Interviewer: What is the target?

Designer: The transcription factor NusG from Thermoanaerobacterium, possibly just one domain of it.

Interviewer: And the site?

Designer: A surface of strands, loops and part of a helix, mixing hydrophobic and charged side chains.

Interviewer: The target's sequence is MEKWYAVQTFTNQEEKVREKLIKLGIINVAIPTTTEIITKNGKEKIKTIKKYPNYVFFKAEMTAQNWHKIKNIQEVMWFTNVDAIPAPLTNEEVLRLQLEENLKRT

The starting binder, a nanobody, is QVQLVESGGGLVQSGDSLRLSCTASGRTISNYFVGWYRQAPGKRRELVADITPNGNTLYADSVKGRFTISRDNTKDTVYLQMNSLKPEDTAVYYCNALNPLRSQSYWGKGTQVTVSS

In silico complex, binder last:
Amino acid sequence: MEKWYAVQTFTNQEEKVREKLIKLGIINVAIPTTTEIITKNGKEKIKTIKKYPNYVFFKAEMTAQNWHKIKNIQEVMWFTNVDAIPAPLTNEEVLRLQLEENLKRT
Amino acid sequence: QVQLVESGGGLVQSGDSLRLSCTASGRTISNYFVGWYRQAPGKRRELVADITPNGNTLYADSVKGRFTISRDNTKDTVYLQMNSLKPEDTAVYYCNALNPLRSQSYWGKGTQVTVSS
């Protein structure tokens, strides 16, 4: 059964990690964002900003092989002291992070 | 195991300020997402403000410009500065610490904030 997970990325690499997860067959990938109005040269622009910089969330059936492939994505950081498969997010955590609402499908 | 203790609540008048603290013991929370939530009687618990390990912040629209979340990792403490308080801010305020890489989430017991008109 598919569950939600998080990985930590290097700064500004969230979209590249999403693309690589998709290449691995993981289609449900969320990078939660919000919008902000900014002024540049006296002109208003709408800017999309990340709610949780350096994090990508995805829904997958996690196996040791899938985790190995995911942690070997160059832009994914990993913890040098821990080599365990990440635990899935609970339903409460998924709701807190609004992952189903922020899921991108096009 | 992590215990979270909120403090700084109380009874104040409209327009006043309060500063809430959420202090962790047992384990450091420097790598945790920490959020302040509030729950008024008969209502769902709602997110007020969130702060990431990197210090990025998010706010509910109802508190933007009035509330400020911050953290001091040397004290394992997260603060919520609440300015220009309104009666609508009356609630029990809870902190929650989440490490999504480990699926570890802890709640405090809450602190009451009451704002009279």

How should I read the results?

Designer: All structures and effects are computed, with each verdict coming from a structure prediction model's interface score rather than an experiment. Numbering is sequential along each chain, not an antibody scheme. Each mutant is compared with the template, the best design so far.

Interviewer: Take the binder's Gly35 to Asn, Leu58 to Ala and Leu101 to Val, one in each CDR loop. What do the old residues touch?

Designer: The starting binder has no reliable placement on the target, so I cannot say. The mutant is predicted to be damaging. It also lacks a placement, leaving no contacts to explain why.

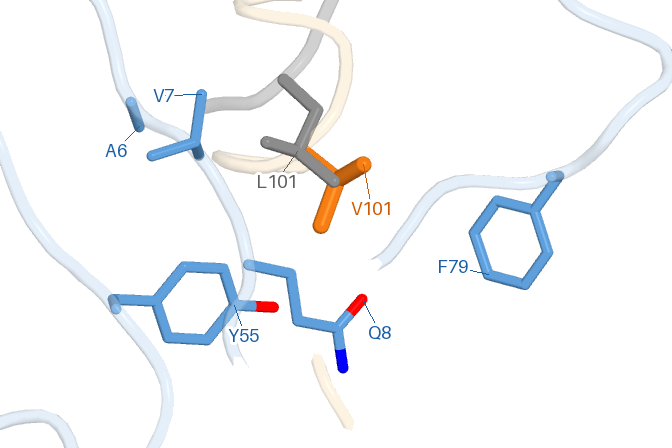
Leu101 to Val near the target's Ala6, Val7, Gln8 and Tyr55, with the old side chain gray, the new one orange and target residues blue. Dashes in these pictures mark polar contacts in a single prediction; the description keeps to bonds found in a majority of the models.

Interviewer: What about Asn96 to Tyr and Ser105 to Asn, both in CDR3?

Designer: Neither has known partners in the template. This mutant is inferior by the score. Both side chains grow, but its position is too uncertain to point to a clash.

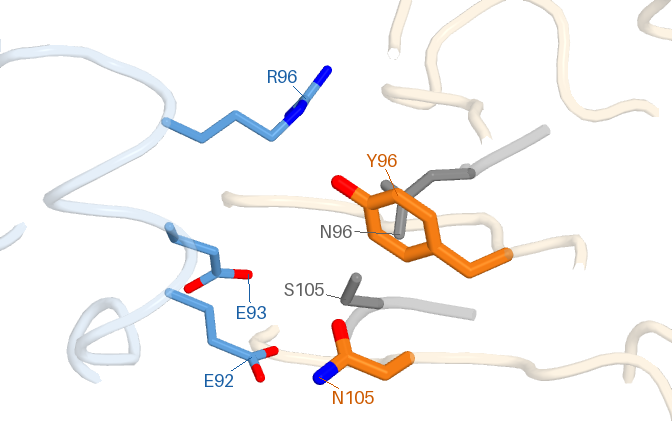
Asn96 to Tyr and Ser105 to Asn, with the target's Glu92, Glu93 and Arg96.

Interviewer: And Phe33 to Tyr in CDR1, with Ser105 to Trp?

Designer: Again the original contacts are unknown, and the pair is predicted to be damaging. An extra hydroxyl and a large aromatic ring bring no settled binding mode.

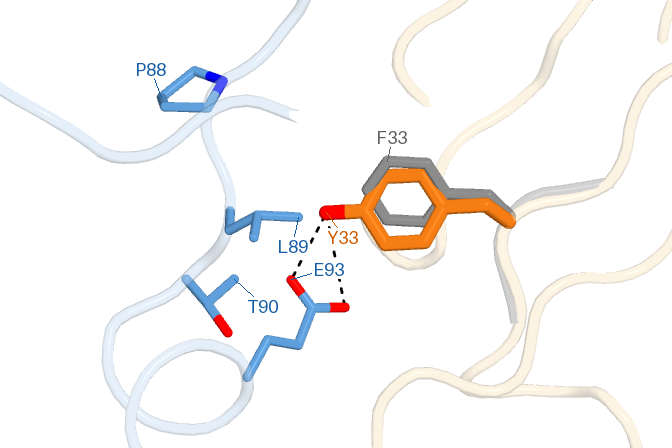
Phe33 to Tyr near the target's Pro88, Leu89, Thr90 and Glu93, with the old binder overlaid on the new pose.

Interviewer: Suppose Asn56 to Ser in CDR2 joins Leu101 to Met and Ser103 to Ala in CDR3.

Designer: I cannot assign partners to those three either. By the score the mutant is inferior. Its docking remains doubtful, and the mutations cannot be judged separately.

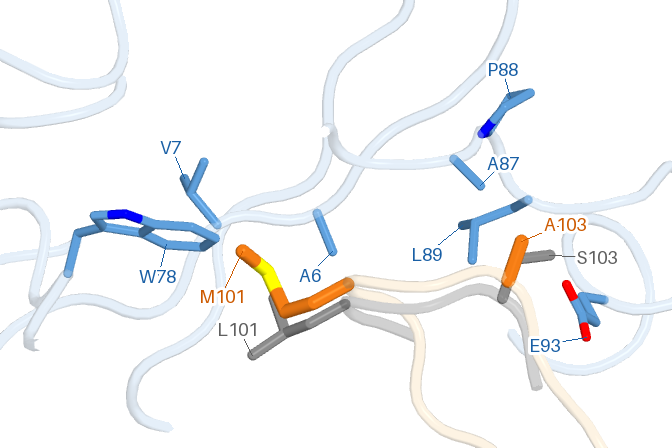
Leu101 to Met and Ser103 to Ala, with the target's Ala6, Val7, Pro88, Leu89 and Glu93.

Interviewer: How does Gly35 to Glu do alone?

Designer: The glycine has no established contact. Replacing it is predicted to be damaging. Glutamate adds both bulk and charge, and without a dependable structure I cannot tell which matters.

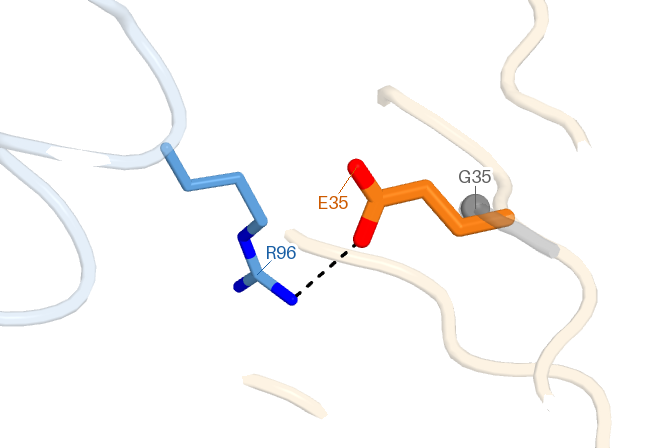
Gly35 to Glu beside the target's Arg96.

Interviewer: What of Arg102 to Lys in CDR3?

Designer: The arginine's partners are undefined. Lysine is predicted to be tolerated, leaving things about level, so the template stays. It keeps a long, positive side chain, and the binder is still unplaced.

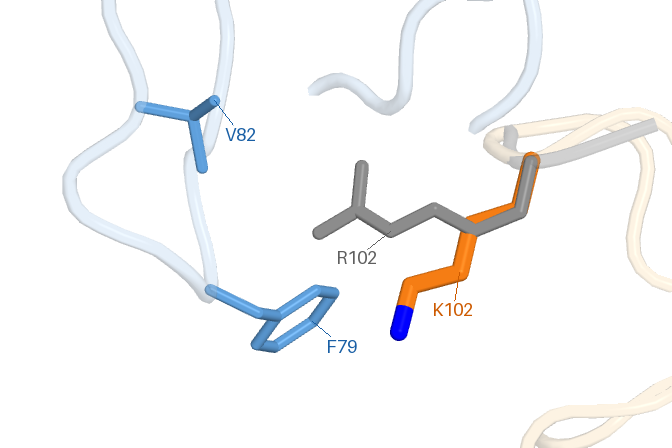
Arg102 to Lys near the target's Phe79 and Val82.

Interviewer: And Phe33 to His?

Designer: We still have no trustworthy contacts for the phenylalanine. Histidine is inferior by the score. Its ring is smaller and more polar, but the model offers no firm interface to link that to the result.

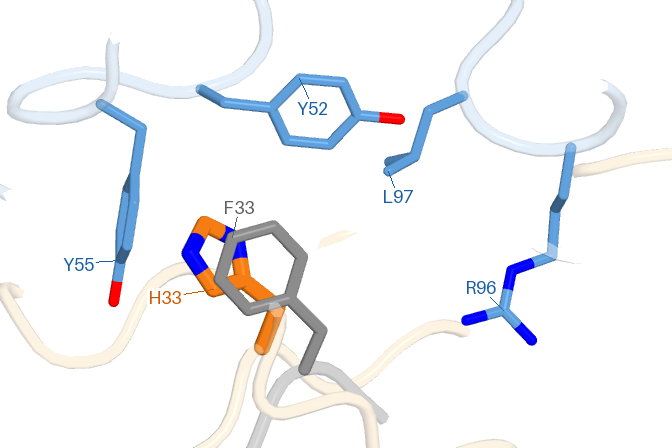
Phe33 to His, with the target's Tyr52, Tyr55, Arg96 and Leu97.

Interviewer: Consider Thr57 to Ala and Leu58 to Asn in CDR2, plus Leu101 to Phe.

Designer: What these residues touch is unresolved. The combination is predicted to be damaging, and the mutant's orientation is just as unclear, so the cause stays open.

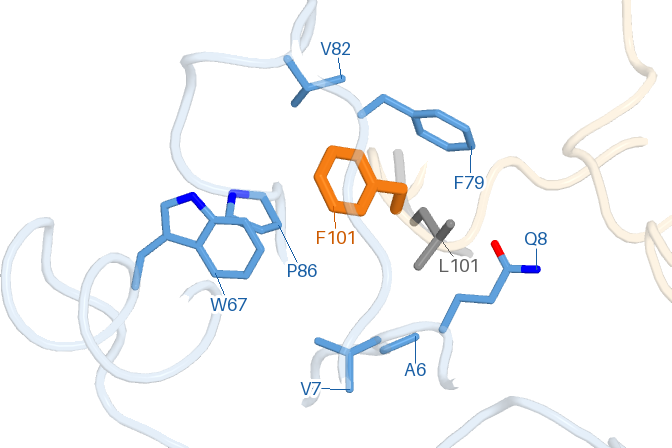
Leu101 to Phe among the target's Ala6, Val7, Gln8 and Phe79.

Interviewer: What happens with Asn56 to Tyr?

Designer: The asparagine has no definable partner. Tyrosine is predicted to be advantageous, and this mutant becomes the template. The binder now has a credible pose, with Tyr56 resting against the target's Thr34 and Lys51. A broad ring can cover threonine's methyl group and lysine's hydrocarbon stem, which probably supplies an anchor that asparagine cannot.

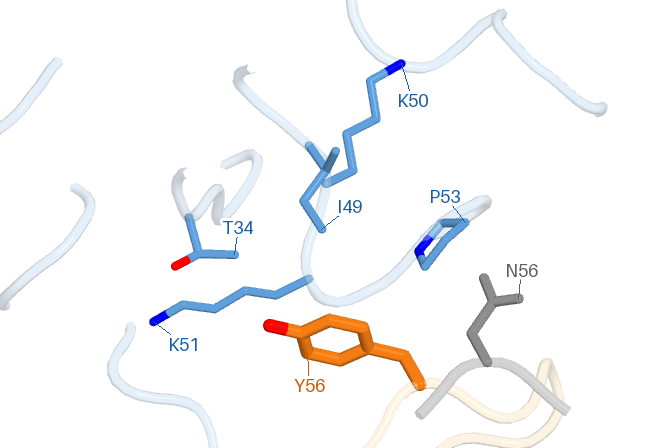
Asn56 to Tyr, with the target's Thr34, Lys50, Lys51 and Pro53.

Interviewer: On that template, what about Val34 to Phe in CDR1, Leu58 to Phe and Ser105 to Arg?

Designer: The old residues only graze the target, at Arg96, Tyr52 and Glu93 respectively. The mutant is inferior by the score and no longer docks convincingly. Three larger side chains may crowd the interface or disturb the nanobody itself.

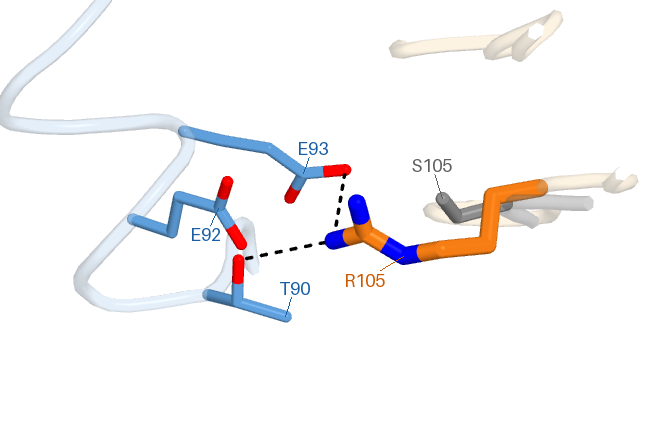
Ser105 to Arg near the target's Thr90, Glu92 and Glu93.

Interviewer: How about Phe33 to Leu, Gly35 to Ser and, in CDR2, Asn54 to His?

Designer: Phe33 lies against the target's Tyr52, Tyr55 and Leu97, while Gly35 brushes its Arg96 and Asn54 its Pro53. Together these mutations are predicted to be severely damaging. No reliable pose survives. Lost packing or added bulk could be responsible, but nothing singles out one mutation.

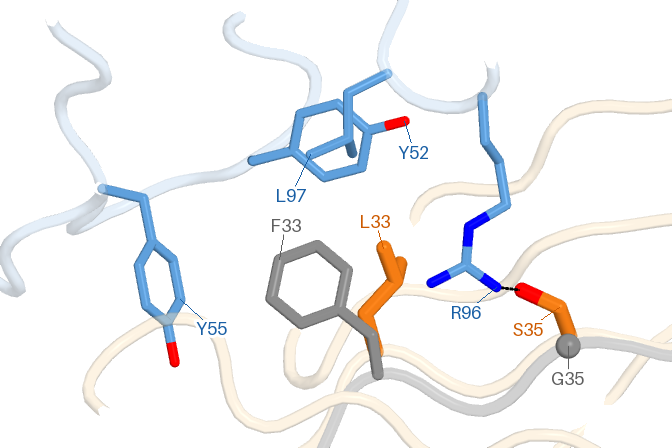
Phe33 to Leu and Gly35 to Ser, with the target's Tyr52, Tyr55, Arg96 and Leu97.

Interviewer: And Asn54 to Ser with Arg102 to Val?

Designer: Asn54 has that light touch on the target's Pro53, and Arg102 skims its Asn81, Pro86 and Ala87. The mutant is superior by the score, so both mutations enter the template. Ser54 still grazes the target's Pro53, and Val102 only its Ala87. Shorter side chains may fit these margins more easily, though such faint contacts do not really explain the gain.

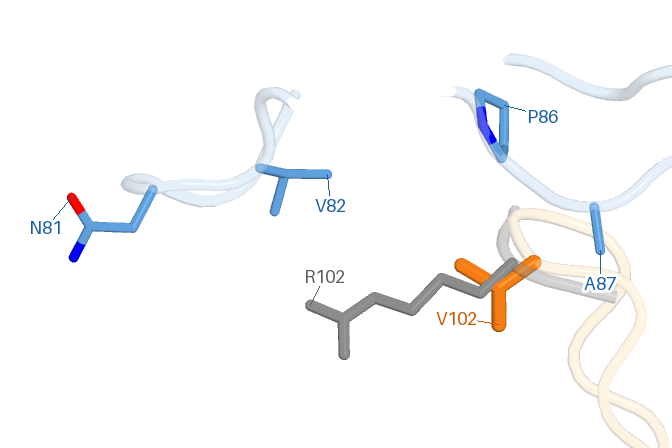
Arg102 to Val near the target's Asn81, Val82, Pro86 and Ala87.

Interviewer: What do Asp50 to Trp, Ser54 to Ile and Leu58 to Met do to CDR2?

Designer: Asp50 forms a salt bridge with the target's Arg96, Ser54 brushes its Pro53, and Leu58 has no consistent partner. This mutant is far inferior by the score, and its placement becomes uncertain. Tryptophan is bulky and cannot supply the negative charge, a plausible cause, although the other mutations may contribute.

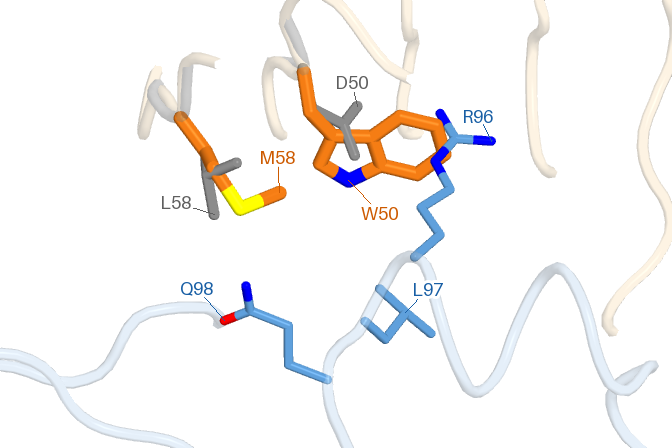
Leu58 to Met and Asp50 to Trp, overlaid on the earlier design's pose, with the target's Arg96, Leu97 and Gln98.

Interviewer: What about Pro100 to Arg in CDR3?

Designer: The proline sits against the target's Tyr55. Arginine is predicted to be highly damaging, and the model loses its clear binding mode. A long, charged side chain probably suits this hydrophobic spot poorly, and the loop also gives up proline's rigidity.

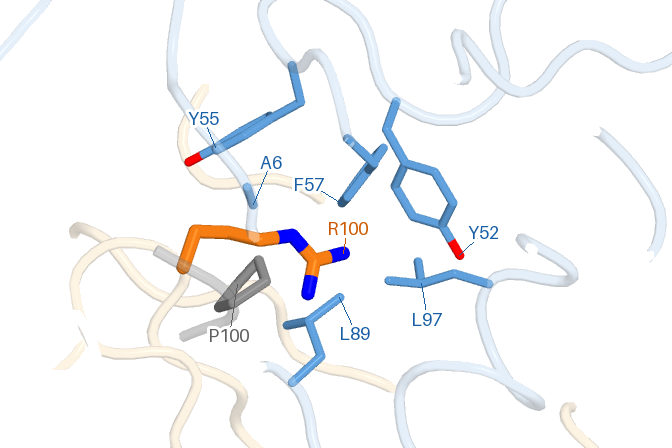
Pro100 to Arg, with the target's Tyr52, Tyr55, Phe57 and Leu97.

Interviewer: Take Asn31 to Met in CDR1, along with Phe33 to Leu and Leu58 to Ile.

Designer: Asn31 just reaches the target's Tyr55. Phe33 contacts its Tyr52, Tyr55 and Leu97 and makes a backbone hydrogen bond to its Arg96. Leu58 has no lasting contact. The trio is predicted to be strongly advantageous and becomes the template.

Met31 now lies on the target's Gln8 and Tyr55, with a backbone hydrogen bond to that tyrosine. Leu33 nestles against the target's Tyr52, Arg96 and Leu97, and Ile58 grazes its Gln98. Elsewhere, the binder's Asp50 adds packing against the target's Arg96, and the binder's Thr52 meets the target's Lys51 and hydrogen-bonds to its backbone. The binder's Arg45 loses a salt bridge to the target's Glu92, and its Leu98 stops packing against the target's Arg96.

Interviewer: Why might that trade help?

Designer: Flexible methionine can spread over an aromatic face, and the smaller leucine may let the loops settle closer. The credit belongs to the set, though. Leu33 also appears in the far inferior mutant with Ser35 and His54, so its company seems to matter.

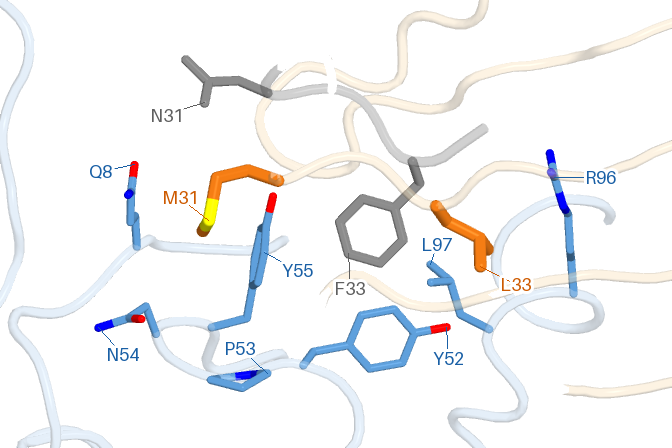
Phe33 to Leu and Asn31 to Met, with the target's Gln8, Tyr52, Tyr55, Arg96 and Leu97.

Interviewer: How do Ile58 to Thr and Leu101 to Tyr fare?

Designer: Ile58 lightly touches the target's Gln98, and Leu101 covers its Ala6, Val7, Gln8 and Tyr55. The pair is inferior by the score. Thr58 keeps the light touch, while Tyr101 retains only Val7 and Gln8. That suggests a flat ring fits here less well than leucine, although the threonine could share the blame.

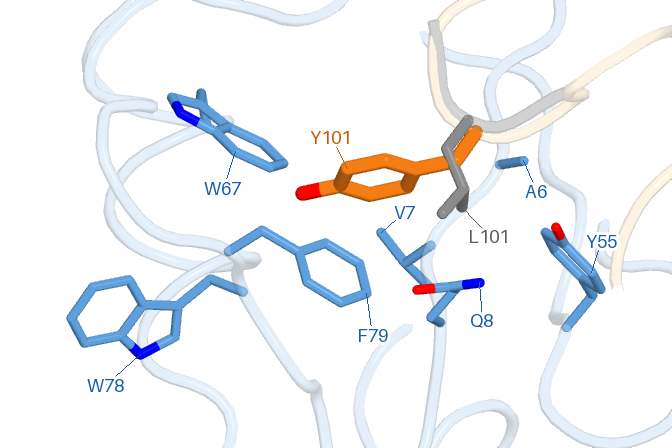
Leu101 to Tyr, with the target's Ala6, Val7, Gln8 and Tyr55.

Interviewer: And Asp50 to Trp together with Pro100 to Trp?

Designer: Asp50 leans on the target's Arg96 and pairs with its charge. Pro100 is now tucked against the target's Tyr55, Phe57 and Leu97. The prediction is that this is severely damaging, with no dependable pose remaining. The salt bridge can no longer form, and two large rings probably overfill spaces that suit small residues.

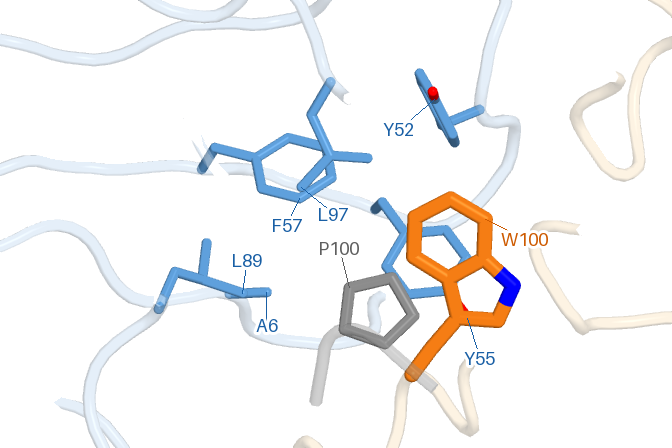
Pro100 to Trp, overlaid on the earlier design's pose, with the target's Tyr52, Tyr55, Phe57 and Leu97.

Interviewer: What about Pro100 to Gly?

Designer: That removes the ring contacting the target's Tyr55, Phe57 and Leu97. By the score, the mutant is far inferior. The binder shifts, and Gly100 makes a backbone-to-backbone hydrogen bond with the target's Gln8. The binder's Arg45 regains the target's Glu92, and its Leu47 meets the target's Arg96. However, its Met31, Leu33 and Thr52 lose their holds on the target's Tyr55, Leu97 and Lys51 backbone, respectively. Taken with the arginine and tryptophan mutants, this suggests the position needs proline's compact, rigid, nonpolar shape.

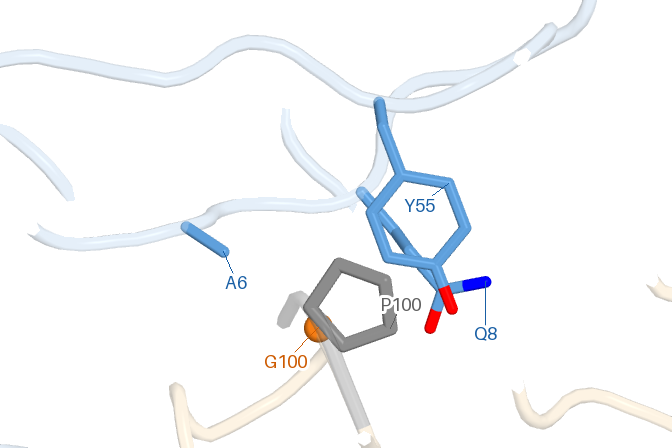
Pro100 to Gly near the target's Ala6, Gln8 and Tyr55, with the old binder overlaid on the new pose.

Interviewer: And Met31 to Phe with Asn96 to Met?

Designer: Met31 has its contacts with the target's Gln8 and Tyr55, including the backbone hydrogen bond, and the binder's Asn96 hydrogen-bonds to the target's Arg96. This pair is predicted to be highly damaging and leaves the docking unresolved. Methionine cannot replace asparagine's polar amide, and phenylalanine may be too stiff for position 31. Either could account for it.

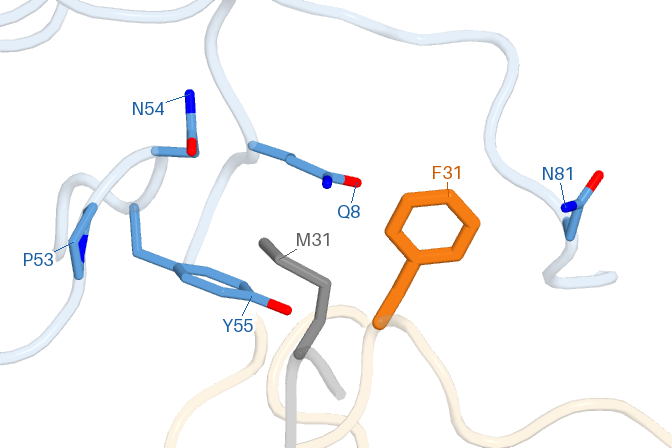
Met31 to Phe, with the target's Gln8, Pro53, Asn54 and Tyr55.

Interviewer: Which design comes out best overall?

Designer: The template carrying Asn31 to Met, Phe33 to Leu, Asn54 to Ser, Asn56 to Tyr, Leu58 to Ile and Arg102 to Val. It is far superior to the start by the score and has a confidently modelled interface, though real binding is unknown.

Its sequence is QVQLVESGGGLVQSGDSLRLSCTASGRTISMYLVGWYRQAPGKRRELVADITPSGYTIYADSVKGRFTISRDNTKDTVYLQMNSLKPEDTAVYYCNALNPLVSQSYWGKGTQVTVSS

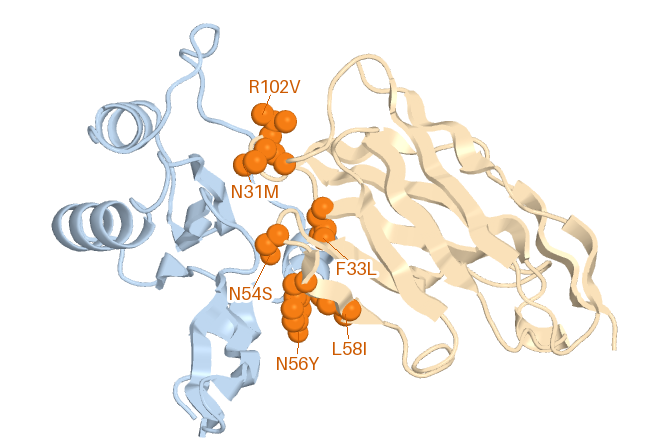
The whole final complex, with the target pale blue, the binder pale orange and side chains that differ from the start as orange spheres.

Interviewer: So what does this target want from a binder?

Designer: The predictions favor compact or flexible nonpolar side chains on the target's hydrophobic patch. The binder's Pro100 fits against the target's Tyr55, Phe57 and Leu97, with Leu101 and Met31 also covering that tyrosine and the target's Gln8. The binder's Leu33 and Leu98 close around the target's Leu97.

They also favor company for the target's Arg96: a negative charge from the binder's Asp50, a hydrogen bond from its Asn96 and packing from its framework Tyr37. Around the target's Lys51, they favor an aromatic ring at binder position 56 and small hydroxyl residues, Thr52 and Ser54, that hydrogen-bond to the target's backbone. The binder's Ser103 adds hydrogen bonds to the target's Glu93 and Pro88 backbone.

Interviewer: And what should a design avoid?

Designer: The predictions argue most directly against replacing the binder's Pro100. With less certainty, since those mutations come in groups, they disfavor removing the polar side chains at binder positions 50 and 96, or putting aromatic rings at 31 and 101.